The target is limonene-1,2-epoxide hydrolase from Actinomycetes.

Target sequence: MSAEEVVRAEIAAWGRNDVDEVMSHFADDATFFIGPEYPELAGRDAIQQIMKAFFARGKCVDLEIRHLAVTGNVVLMERFDHWIVEGKQKSWPVMGAYEVRDGKITAWREYFFTPPED

Starting antibody Fv, with each chain numbered sequentially: VH: EVQLVESGAEVKKPGSSVKVSCKASGDTFKRSAYSWVRQAPGQGLEWMGGINLFRGTTNYAQKFQGRVTITADESTSTAYMELSSLRSEDTAVYYCARDQTYGMGPILVVVAIQVWGQGTTVTVSS VL: QSALTQPASVSGSLGQSVTISCTGSSSDIGDDNVISWYQQHPGKAPNLMIYDNIRRSGVSNRFSGSKSGNTASLTISGLQAEDEADYYCSSYDSSDIYVFGGGTKLTVL

Co-folded model of the target and the binder:
Amino acid sequence: MSAEEVVRAEIAAWGRNDVDEVMSHFADDATFFIGPEYPELAGRDAIQQIMKAFFARGKCVDLEIRHLAVTGNVVLMERFDHWIVEGKQKSWPVMGAYEVRDGKITAWREYFFTPPED
Amino acid sequence: EVQLVESGAEVKKPGSSVKVSCKASGDTFKRSAYSWVRQAPGQGLEWMGGINLFRGTTNYAQKFQGRVTITADESTSTAYMELSSLRSEDTAVYYCARDQTYGMGPILVVVAIQVWGQGTTVTVSS
Amino acid sequence: QSALTQPASVSGSLGQSVTISCTGSSSDIGDDNVISWYQQHPGKAPNLMIYDNIRRSGVSNRFSGSKSGNTASLTISGLQAEDEADYYCSSYDSSDIYVFGGGTKLTVL
Repeated sequence: MSAEEVVRAEIAAWGRNDVDEVMSHFADDATFFIGPEYPELAGRDAIQQIMKAFFARGKCVDLEIRHLAVTGNVVLMERFDHWIVEGKQKSWPVMGAYEVRDGKITAWREYFFTPPED
Repeated sequence: EVQLVESGAEVKKPGSSVKVSCKASGDTFKRSAYSWVRQAPGQGLEWMGGINLFRGTTNYAQKFQGRVTITADESTSTAYMELSSLRSEDTAVYYCARDQTYGMGPILVVVAIQVWGQGTTVTVSS
Repeated sequence: QSALTQPASVSGSLGQSVTISCTGSSSDIGDDNVISWYQQHPGKAPNLMIYDNIRRSGVSNRFSGSKSGNTASLTISGLQAEDEADYYCSSYDSSDIYVFGGGTKLTVL
């Protein structure tokens, strides 16, 4: 599978709310950077534990891809994530970067706007 | 760097109440969660309850339900724990702590207790 | 049941590995629970070492956490004198409730 095909399949899996399907696209030694204020997660099992925690708090409606570009084994995208969190719809923009090797995601980096403080 | 400063040691009589404060600095207080954990002399750690400021919720261990009240003042970045109807077995060190979180946009989750205060000794004696 | 059971004590020699167990019900140690481990030296506040298999920044890779069935384990390899301390496991889930184990005293021989 191409890098784009791998990442599109992973993104689509979120809308089915199946953590095992989402995680099936990650290499065993994958990393997840979720922002500078959080420790980077290292390893598929660590990422899965945090993903389970997120899915316990909300239901993904759709990760809407707006634009996607590929450079070598790297996929870059602009998307809008749509969730139901504690019964309320929440949506926010995300810029993402994904590195793919041997049909698996080896690095996942996310960048998003921090909402204004209440 | 998150820092937690607890109020000073207290000596209390049975039947009274104690209120311990925990001032946080270097933190995004509204996006954080705080826990209270006590340790009686020679005993283990005992979670009393916590406040989740980004959800606006408070949770208590069953053992302390009805005796403990946990609150926060966002204008001073201070969490409070009040324990009522004190008994001699409430003699302990009371820790405030800030929980480790991960965030994905507006979705925040708690995973563990990360930053600990130095503890407040509360002695209950007649 | 919400109690977590740890051995009261374990020991090992310098340079050896030891494993500290933490056993509970399936609701306390299940797929949806985050299991964390805290080290406490005498007179000090507890210190978070690991949650699940994620080490806190600055914690040596000699420390590792794992979970299988209803048992979580903390393994410390290459034991050093400063590892002598009390160790607590804790369980947390989406109900926002923590439960602590009774603690294990590690003696380094």

All structures and binding effects here are computed, and would take experiments to confirm.

## Mutant 1

What happens with threonine in place of heavy Gln100 and leucine in place of heavy Gly105?

Computed binding goes down sharply, so the starting design remains the current lead. Originally, the glutamine grazes target Tyr38 and Pro39, and the glycine grazes target Trp92 and Phe112. The mutant cannot be placed reliably on the target, so its contacts offer no explanation.

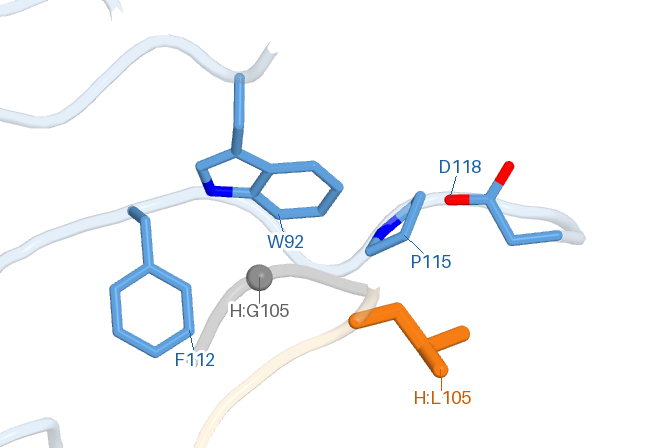
Leucine in place of heavy Gly105 near target Trp92 and Phe112, with the old residue gray, the new one orange and the target's residues blue. Only one of the repeated predictions is pictured each time, with dashes for its possible hydrogen bonds; the text goes by what most predictions agree on, which may be fewer bonds.

## Mutant 2

What about serine in place of heavy Gly105, with methionine in place of light Asn53?

The pair is computed to be strongly unfavorable. Serine presses against target Trp92 and Phe112, while the light-chain contact shifts from target Ala46 to Asp45. Heavy Gly103 loses its backbone hydrogen bond to target Tyr38, and heavy Ile107 leaves target Trp92, suggesting that even a small side chain at 105 may displace the CDR-H3 loop.

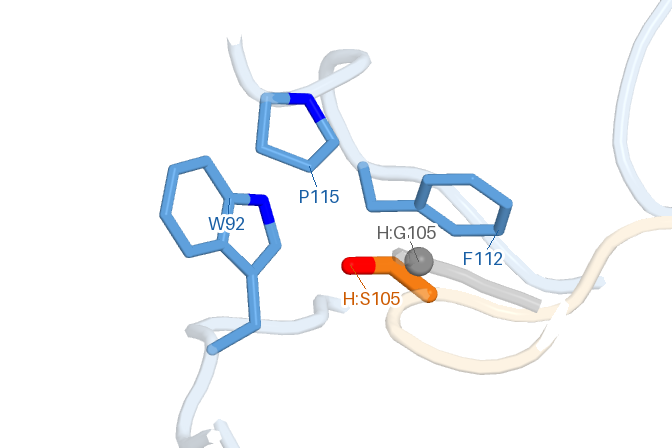
Serine in place of heavy Gly105, beside target Trp92, Phe112 and Pro115.

## Mutant 3

How does methionine in place of heavy Tyr102 fare alongside glycine in place of heavy Pro106?

Computed binding is essentially unchanged, and neither substitution is kept. Methionine retains tyrosine's contacts with target Ile34, Tyr38, Pro39, Leu41 and Ile50 and adds Phe54, but lacks its hydrogen bond to the Pro39 backbone. Glycine only brushes target Lys90 and Trp92, where proline rested. The gains and losses may cancel.

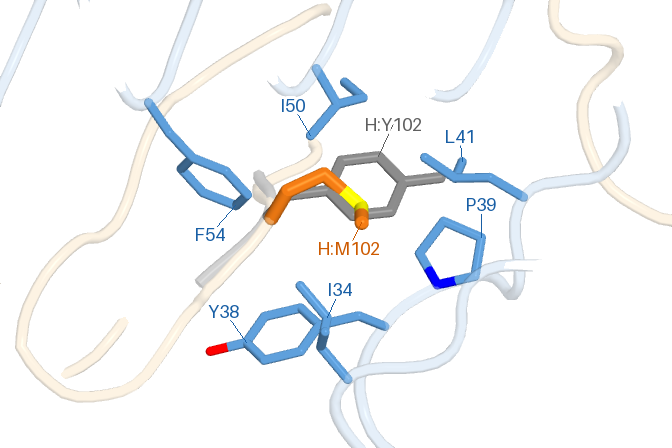
Methionine in place of heavy Tyr102, among target Tyr38, Pro39 and Phe54.

## Mutant 4

And phenylalanine in place of heavy Tyr102, again with glycine in place of heavy Pro106?

This is predicted to improve binding, and both substitutions enter the current lead. Phenylalanine meets the same target residues as methionine. Elsewhere, heavy Gln100 gains contact with target Pro39, and heavy Ile107 with target Arg57. Only position 102 differs from the previous mutant, so the advantage over it belongs to phenylalanine, whose rigid ring probably fills this hydrophobic pocket better.

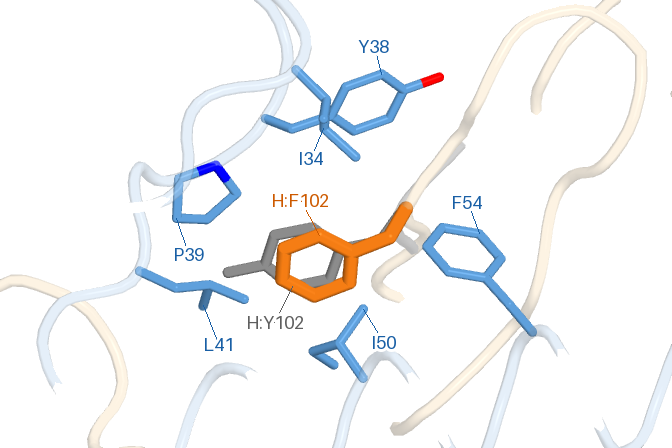
Phenylalanine in place of heavy Tyr102, among target Ile34, Tyr38, Leu41 and Phe54.

## Mutant 5

What follows from valine in place of heavy Phe102 and arginine in place of light Asp96?

Computed binding goes down steeply from the current lead. With no dependable model of the complex, only the old contacts offer clues. Valine is probably too short for the phenylalanine pocket, and arginine would replace the salt bridge to target Arg57 with a like charge.

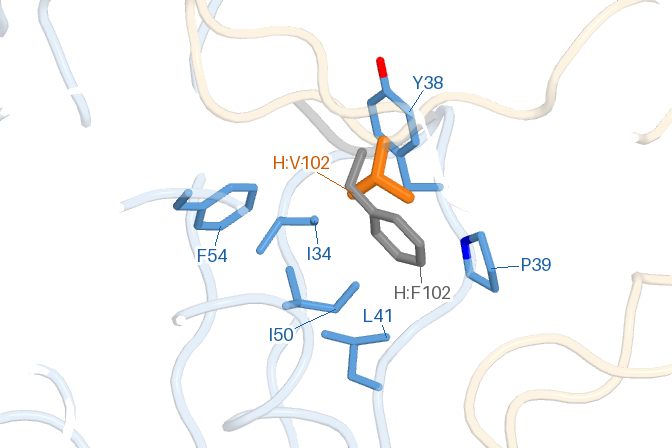
Valine in place of heavy Phe102, with target Tyr38, Ile50 and Phe54.

## Mutant 6

What does serine in place of heavy Gly105 do when paired with proline in place of heavy Gly106?

The combination is predicted to impair binding greatly. Where the glycines made only glancing contact, serine hydrogen-bonds to target Trp92 and proline rests on target Trp83 and Lys90. However, heavy Met104 loses target Phe112, and heavy Ile107 loses target Arg57 and Trp92. The loop may need glycine's flexibility to seat these neighbors.

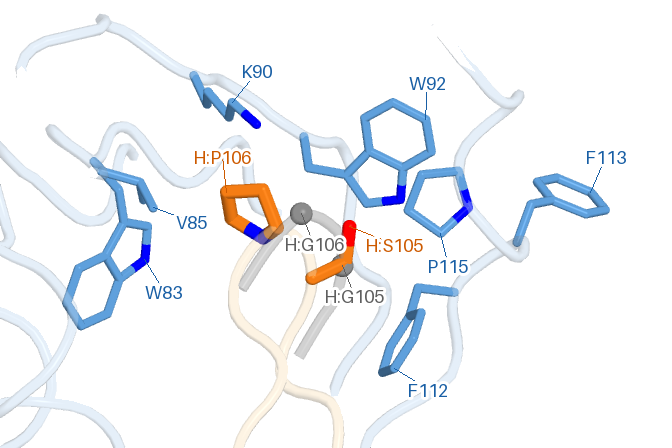
Serine and proline in place of heavy Gly105 and Gly106, near target Trp83, Lys90 and Trp92.

## Mutant 7

What is the effect of glycine in place of heavy Arg31 and phenylalanine in place of light Val34?

Computed binding goes up, and this mutant becomes the current lead. Valine had no lasting contact, whereas phenylalanine reaches target Gln49, Ile50 and Ala53 on a helix. Removing the arginine gives up only faint contact with target Tyr38 and Thr114. Newly buried helix surface is a plausible reason, although neither substitution is tested alone.

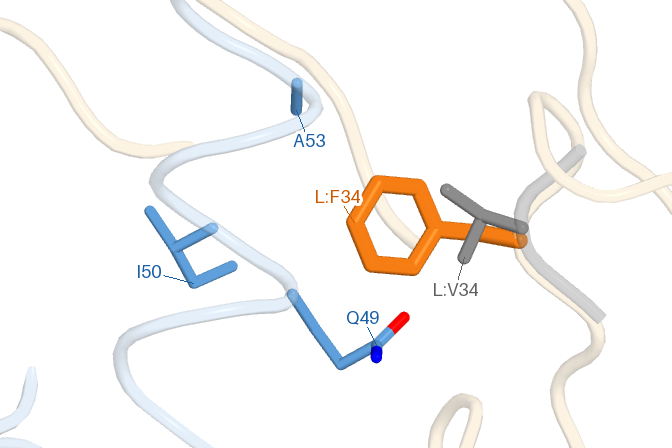
Phenylalanine in place of light Val34, beside target Gln49, Ile50 and Ala53.

## Mutant 8

How about serine in place of heavy Gly103, plus methionine in place of heavy Val109?

These are computed to be highly unfavorable together. Serine lies against target Tyr38 without the backbone hydrogen bond that glycine made. Methionine adds target Ile50 to valine's contacts with Ala53, Phe54 and Arg57, but the salt bridge from light Asp96 to target Arg57 disappears. The extra bulk may push polar partners out of alignment.

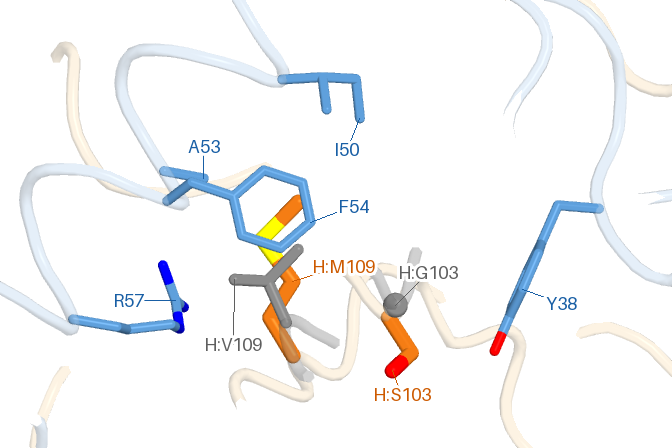
Serine and methionine in place of heavy Gly103 and Val109, near target Tyr38, Ile50 and Arg57.

## Mutant 9

What comes of phenylalanine in place of heavy Tyr34 and tyrosine in place of heavy Arg55?

The pair is computed to be favorable, and both join the current lead. Arginine formed a salt bridge with target Glu86 but sat near the positive target Arg57. Tyrosine lies against both residues and target Val85, probably trading repulsion for close packing. Light Asp52 also gains a hydrogen bond to target Gln49. Heavy position 34 has no stable target contact before or after, though it could contribute indirectly.

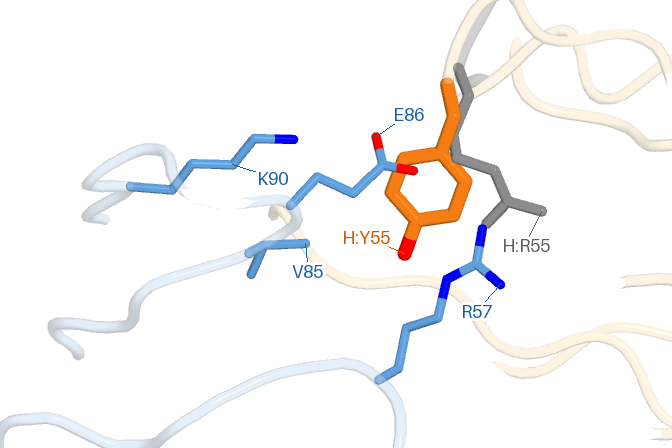
Tyrosine in place of heavy Arg55, beside target Arg57, Val85 and Glu86.

## Mutant 10

What if the antibody carries arginine in place of heavy Phe102 and methionine in place of heavy Gly105?

Computed binding goes down a long way. Arginine loses the ring's contacts with target Ile34, Pro39 and Phe54, and its charge is probably costly in this nonpolar pocket. Methionine leans on target Trp92, Phe112 and Phe113, which glycine only skimmed, while heavy Met104 loses target Trp14.

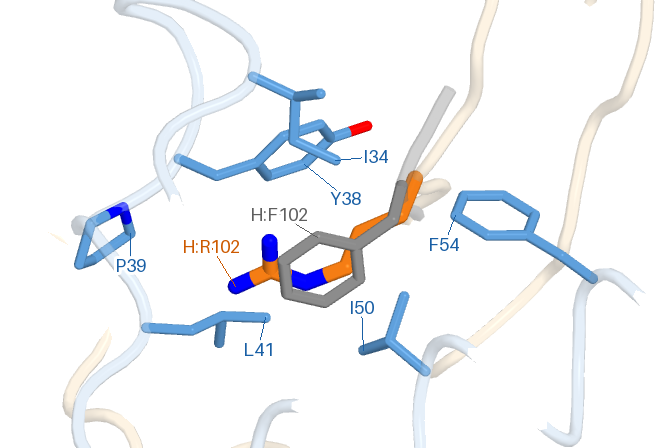
Arginine in place of heavy Phe102, among target Tyr38, Leu41 and Ile50.

## Mutant 11

How do phenylalanine in place of heavy Met104 and serine in place of heavy Ile107 perform?

They are predicted to impair binding severely. Phenylalanine keeps target Trp14 and Phe54, loses Phe112 and adds Phe32, Trp83, Trp108 and Glu110. Serine makes only faint contacts where isoleucine nestled among target Phe54, Arg57, Trp83, Val85 and Trp92. Losing that hydrophobic anchor may outweigh any gain, or the new ring may itself fit poorly.

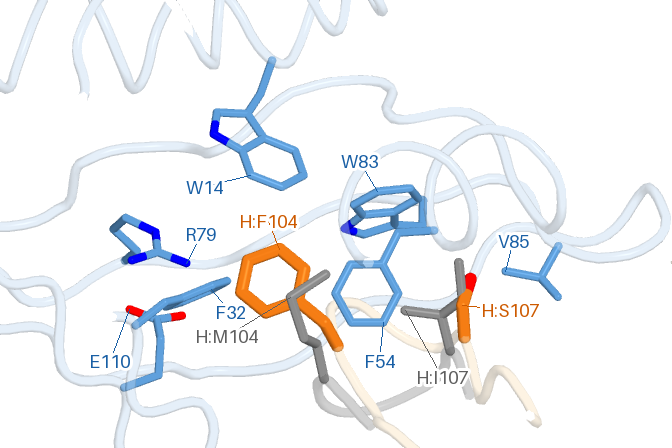
Phenylalanine and serine in place of heavy Met104 and Ile107, with target Trp14, Phe54 and Trp83.

## Mutant 12

What about valine in place of heavy Ile107, with methionine in place of light Ile29?

This mutant is computed to be very unfavorable. Valine, just one carbon smaller, loses target Val85 and Trp92. Heavy Tyr55 also loses target Glu86, and heavy Met104 loses target Phe112. Light position 29 has no persistent target contact either way, which points toward an underfilled site at 107 without excluding an indirect light-chain effect.

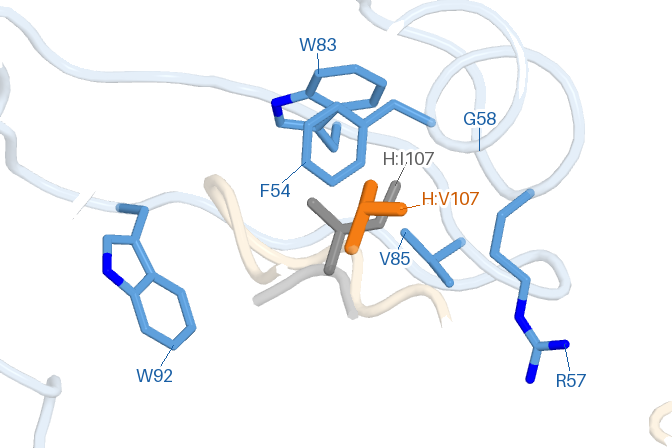
Valine in place of heavy Ile107, near target Trp83, Val85 and Trp92.

## Mutant 13

What happens with leucine in place of both heavy Phe54 and heavy Phe102?

Computed binding goes down substantially. Heavy position 54 is only loosely engaged in either form. At 102, leucine holds target Tyr38, Pro39 and Ile50 but misses Ile34, Leu41 and Phe54. Hydrophobic character alone seems insufficient without the reach to span the pocket.

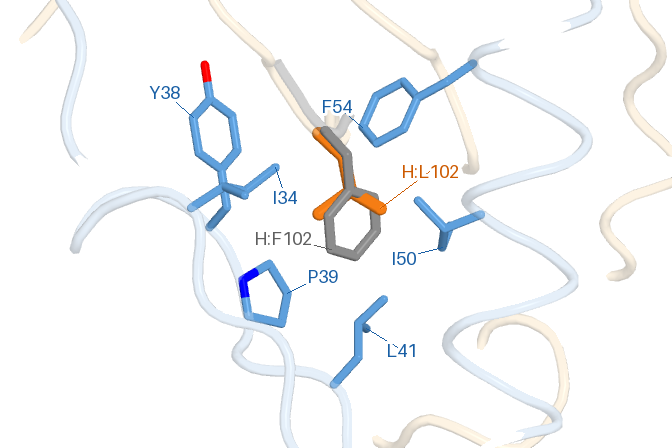
Leucine in place of heavy Phe102, among target Ile34, Tyr38, Leu41 and Phe54.

## Mutant 14

How does phenylalanine in place of heavy Ile107 fare with leucine in place of light Asp96?

The pair is predicted to impair binding, though less than the previous mutant. Phenylalanine keeps isoleucine's partners and adds target Gly58, but leucine cannot form aspartate's salt bridge to target Arg57. Heavy Tyr55 also leaves that arginine, and light Asp52 loses its hydrogen bond to target Gln49. The lost polar interactions may outweigh the added packing.

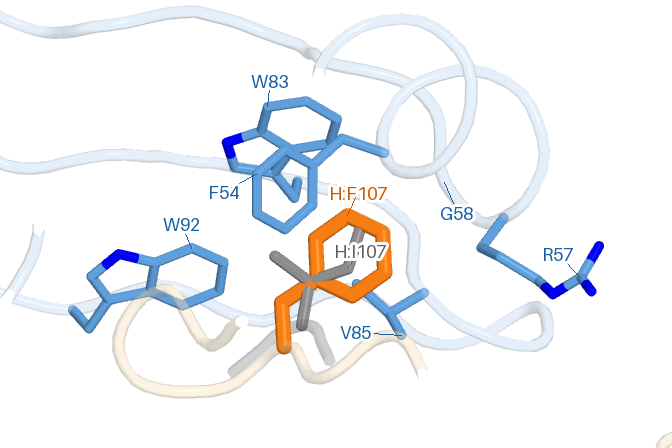
Phenylalanine in place of heavy Ile107, near target Arg57, Gly58 and Trp92.

## Mutant 15

What results from lysine in place of heavy Thr101 and serine in place of heavy Gly105?

Computed binding goes down sharply. Both original residues made only slight contact. Now lysine forms a salt bridge with target Glu37, and serine hydrogen-bonds to target Asp81 and Trp83. Yet heavy Met104 loses target Phe112, and heavy Ile107 loses target Trp92, the latter as in every mutant with serine at 105. The new bonds seem to come at the expense of the loop's fit.

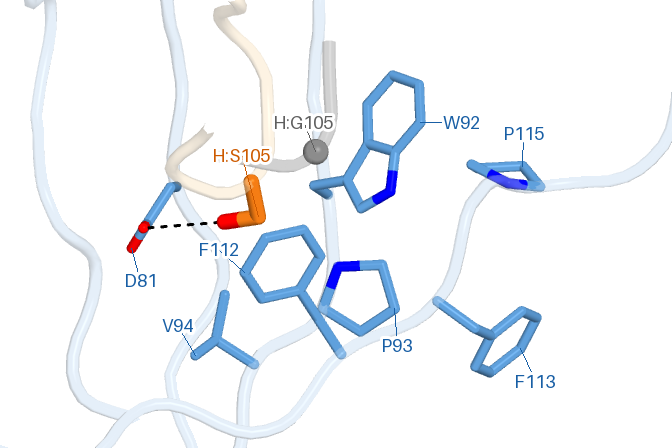
Serine in place of heavy Gly105, with target Asp81, Trp92 and Phe112.

## Mutant 16

What do arginine in place of light Tyr51 and tyrosine in place of light Asp52 do?

Together they are computed to be unfavorable, and the current lead stands. Light position 51 only grazes target Pro39 either way. The new tyrosine rests on target Leu41 and Gln49 but forfeits aspartate's hydrogen bond. Its bulk may also disturb its neighbors, since heavy Phe102 loses target Phe54 and light Ile54 loses target Ile50.

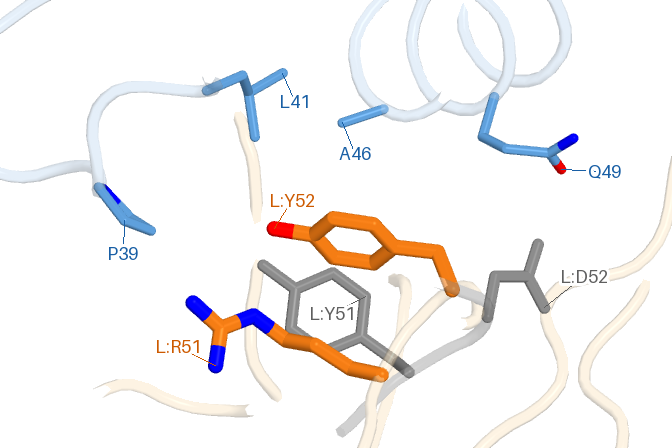
Arginine and tyrosine in place of light Tyr51 and Asp52, near target Pro39, Leu41 and Gln49.

## What the predictions favor

Mutant 9 is the overall best, with a confidently modelled interface and computed binding far above the start. It carries heavy Gly31, Phe34, Tyr55, Phe102 and Gly106, plus light Phe34.

Its sequence: VH: EVQLVESGAEVKKPGSSVKVSCKASGDTFKGSAFSWVRQAPGQGLEWMGGINLFYGTTNYAQKFQGRVTITADESTSTAYMELSSLRSEDTAVYYCARDQTFGMGGILVVVAIQVWGQGTTVTVSS VL: QSALTQPASVSGSLGQSVTISCTGSSSDIGDDNFISWYQQHPGKAPNLMIYDNIRRSGVSNRFSGSKSGNTASLTISGLQAEDEADYYCSSYDSSDIYVFGGGTKLTVL

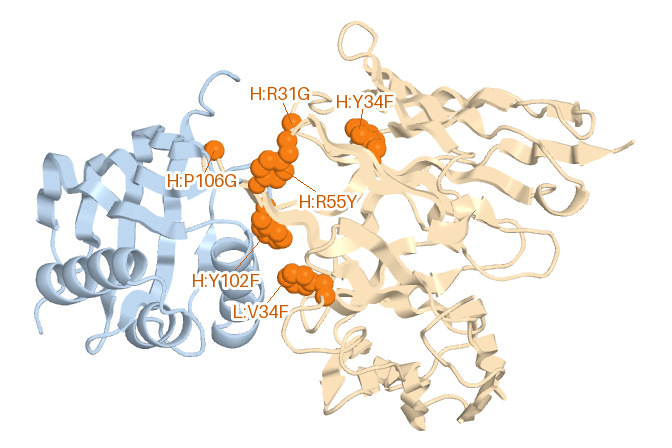
The whole final complex, with the target pale blue, the antibody pale orange and side chains that differ from the start as orange spheres.

The predictions favor a hydrophobic CDR-H3 at the center of the interface. Heavy Phe102 spans the pocket around target Tyr38 and Ile50, while heavy Met104, Ile107 and Val109 gather around target Phe54, with the isoleucine also reaching target Val85 and Trp92. Glycines lie between these anchors: heavy Gly103 and Gly106 make backbone hydrogen bonds to target Tyr38 and Lys90, respectively, and every mutant replacing heavy Gly105 has much poorer computed binding.

Around this core, they favor a neutral aromatic at heavy 55 and an acid at light 96, both facing target Arg57. Along the target helix, they favor an aromatic at light 34, a hydrophobic side chain at light 54 and a small hydrogen-bonding partner for target Gln49 at light 52.

Because the substitutions come in pairs, most single-position preferences are inferences. With that caution, the predictions argue against short or charged residues at heavy 102, smaller ones at heavy 107, side chains at heavy 103 or 105, and giving up the salt bridge to target Arg57.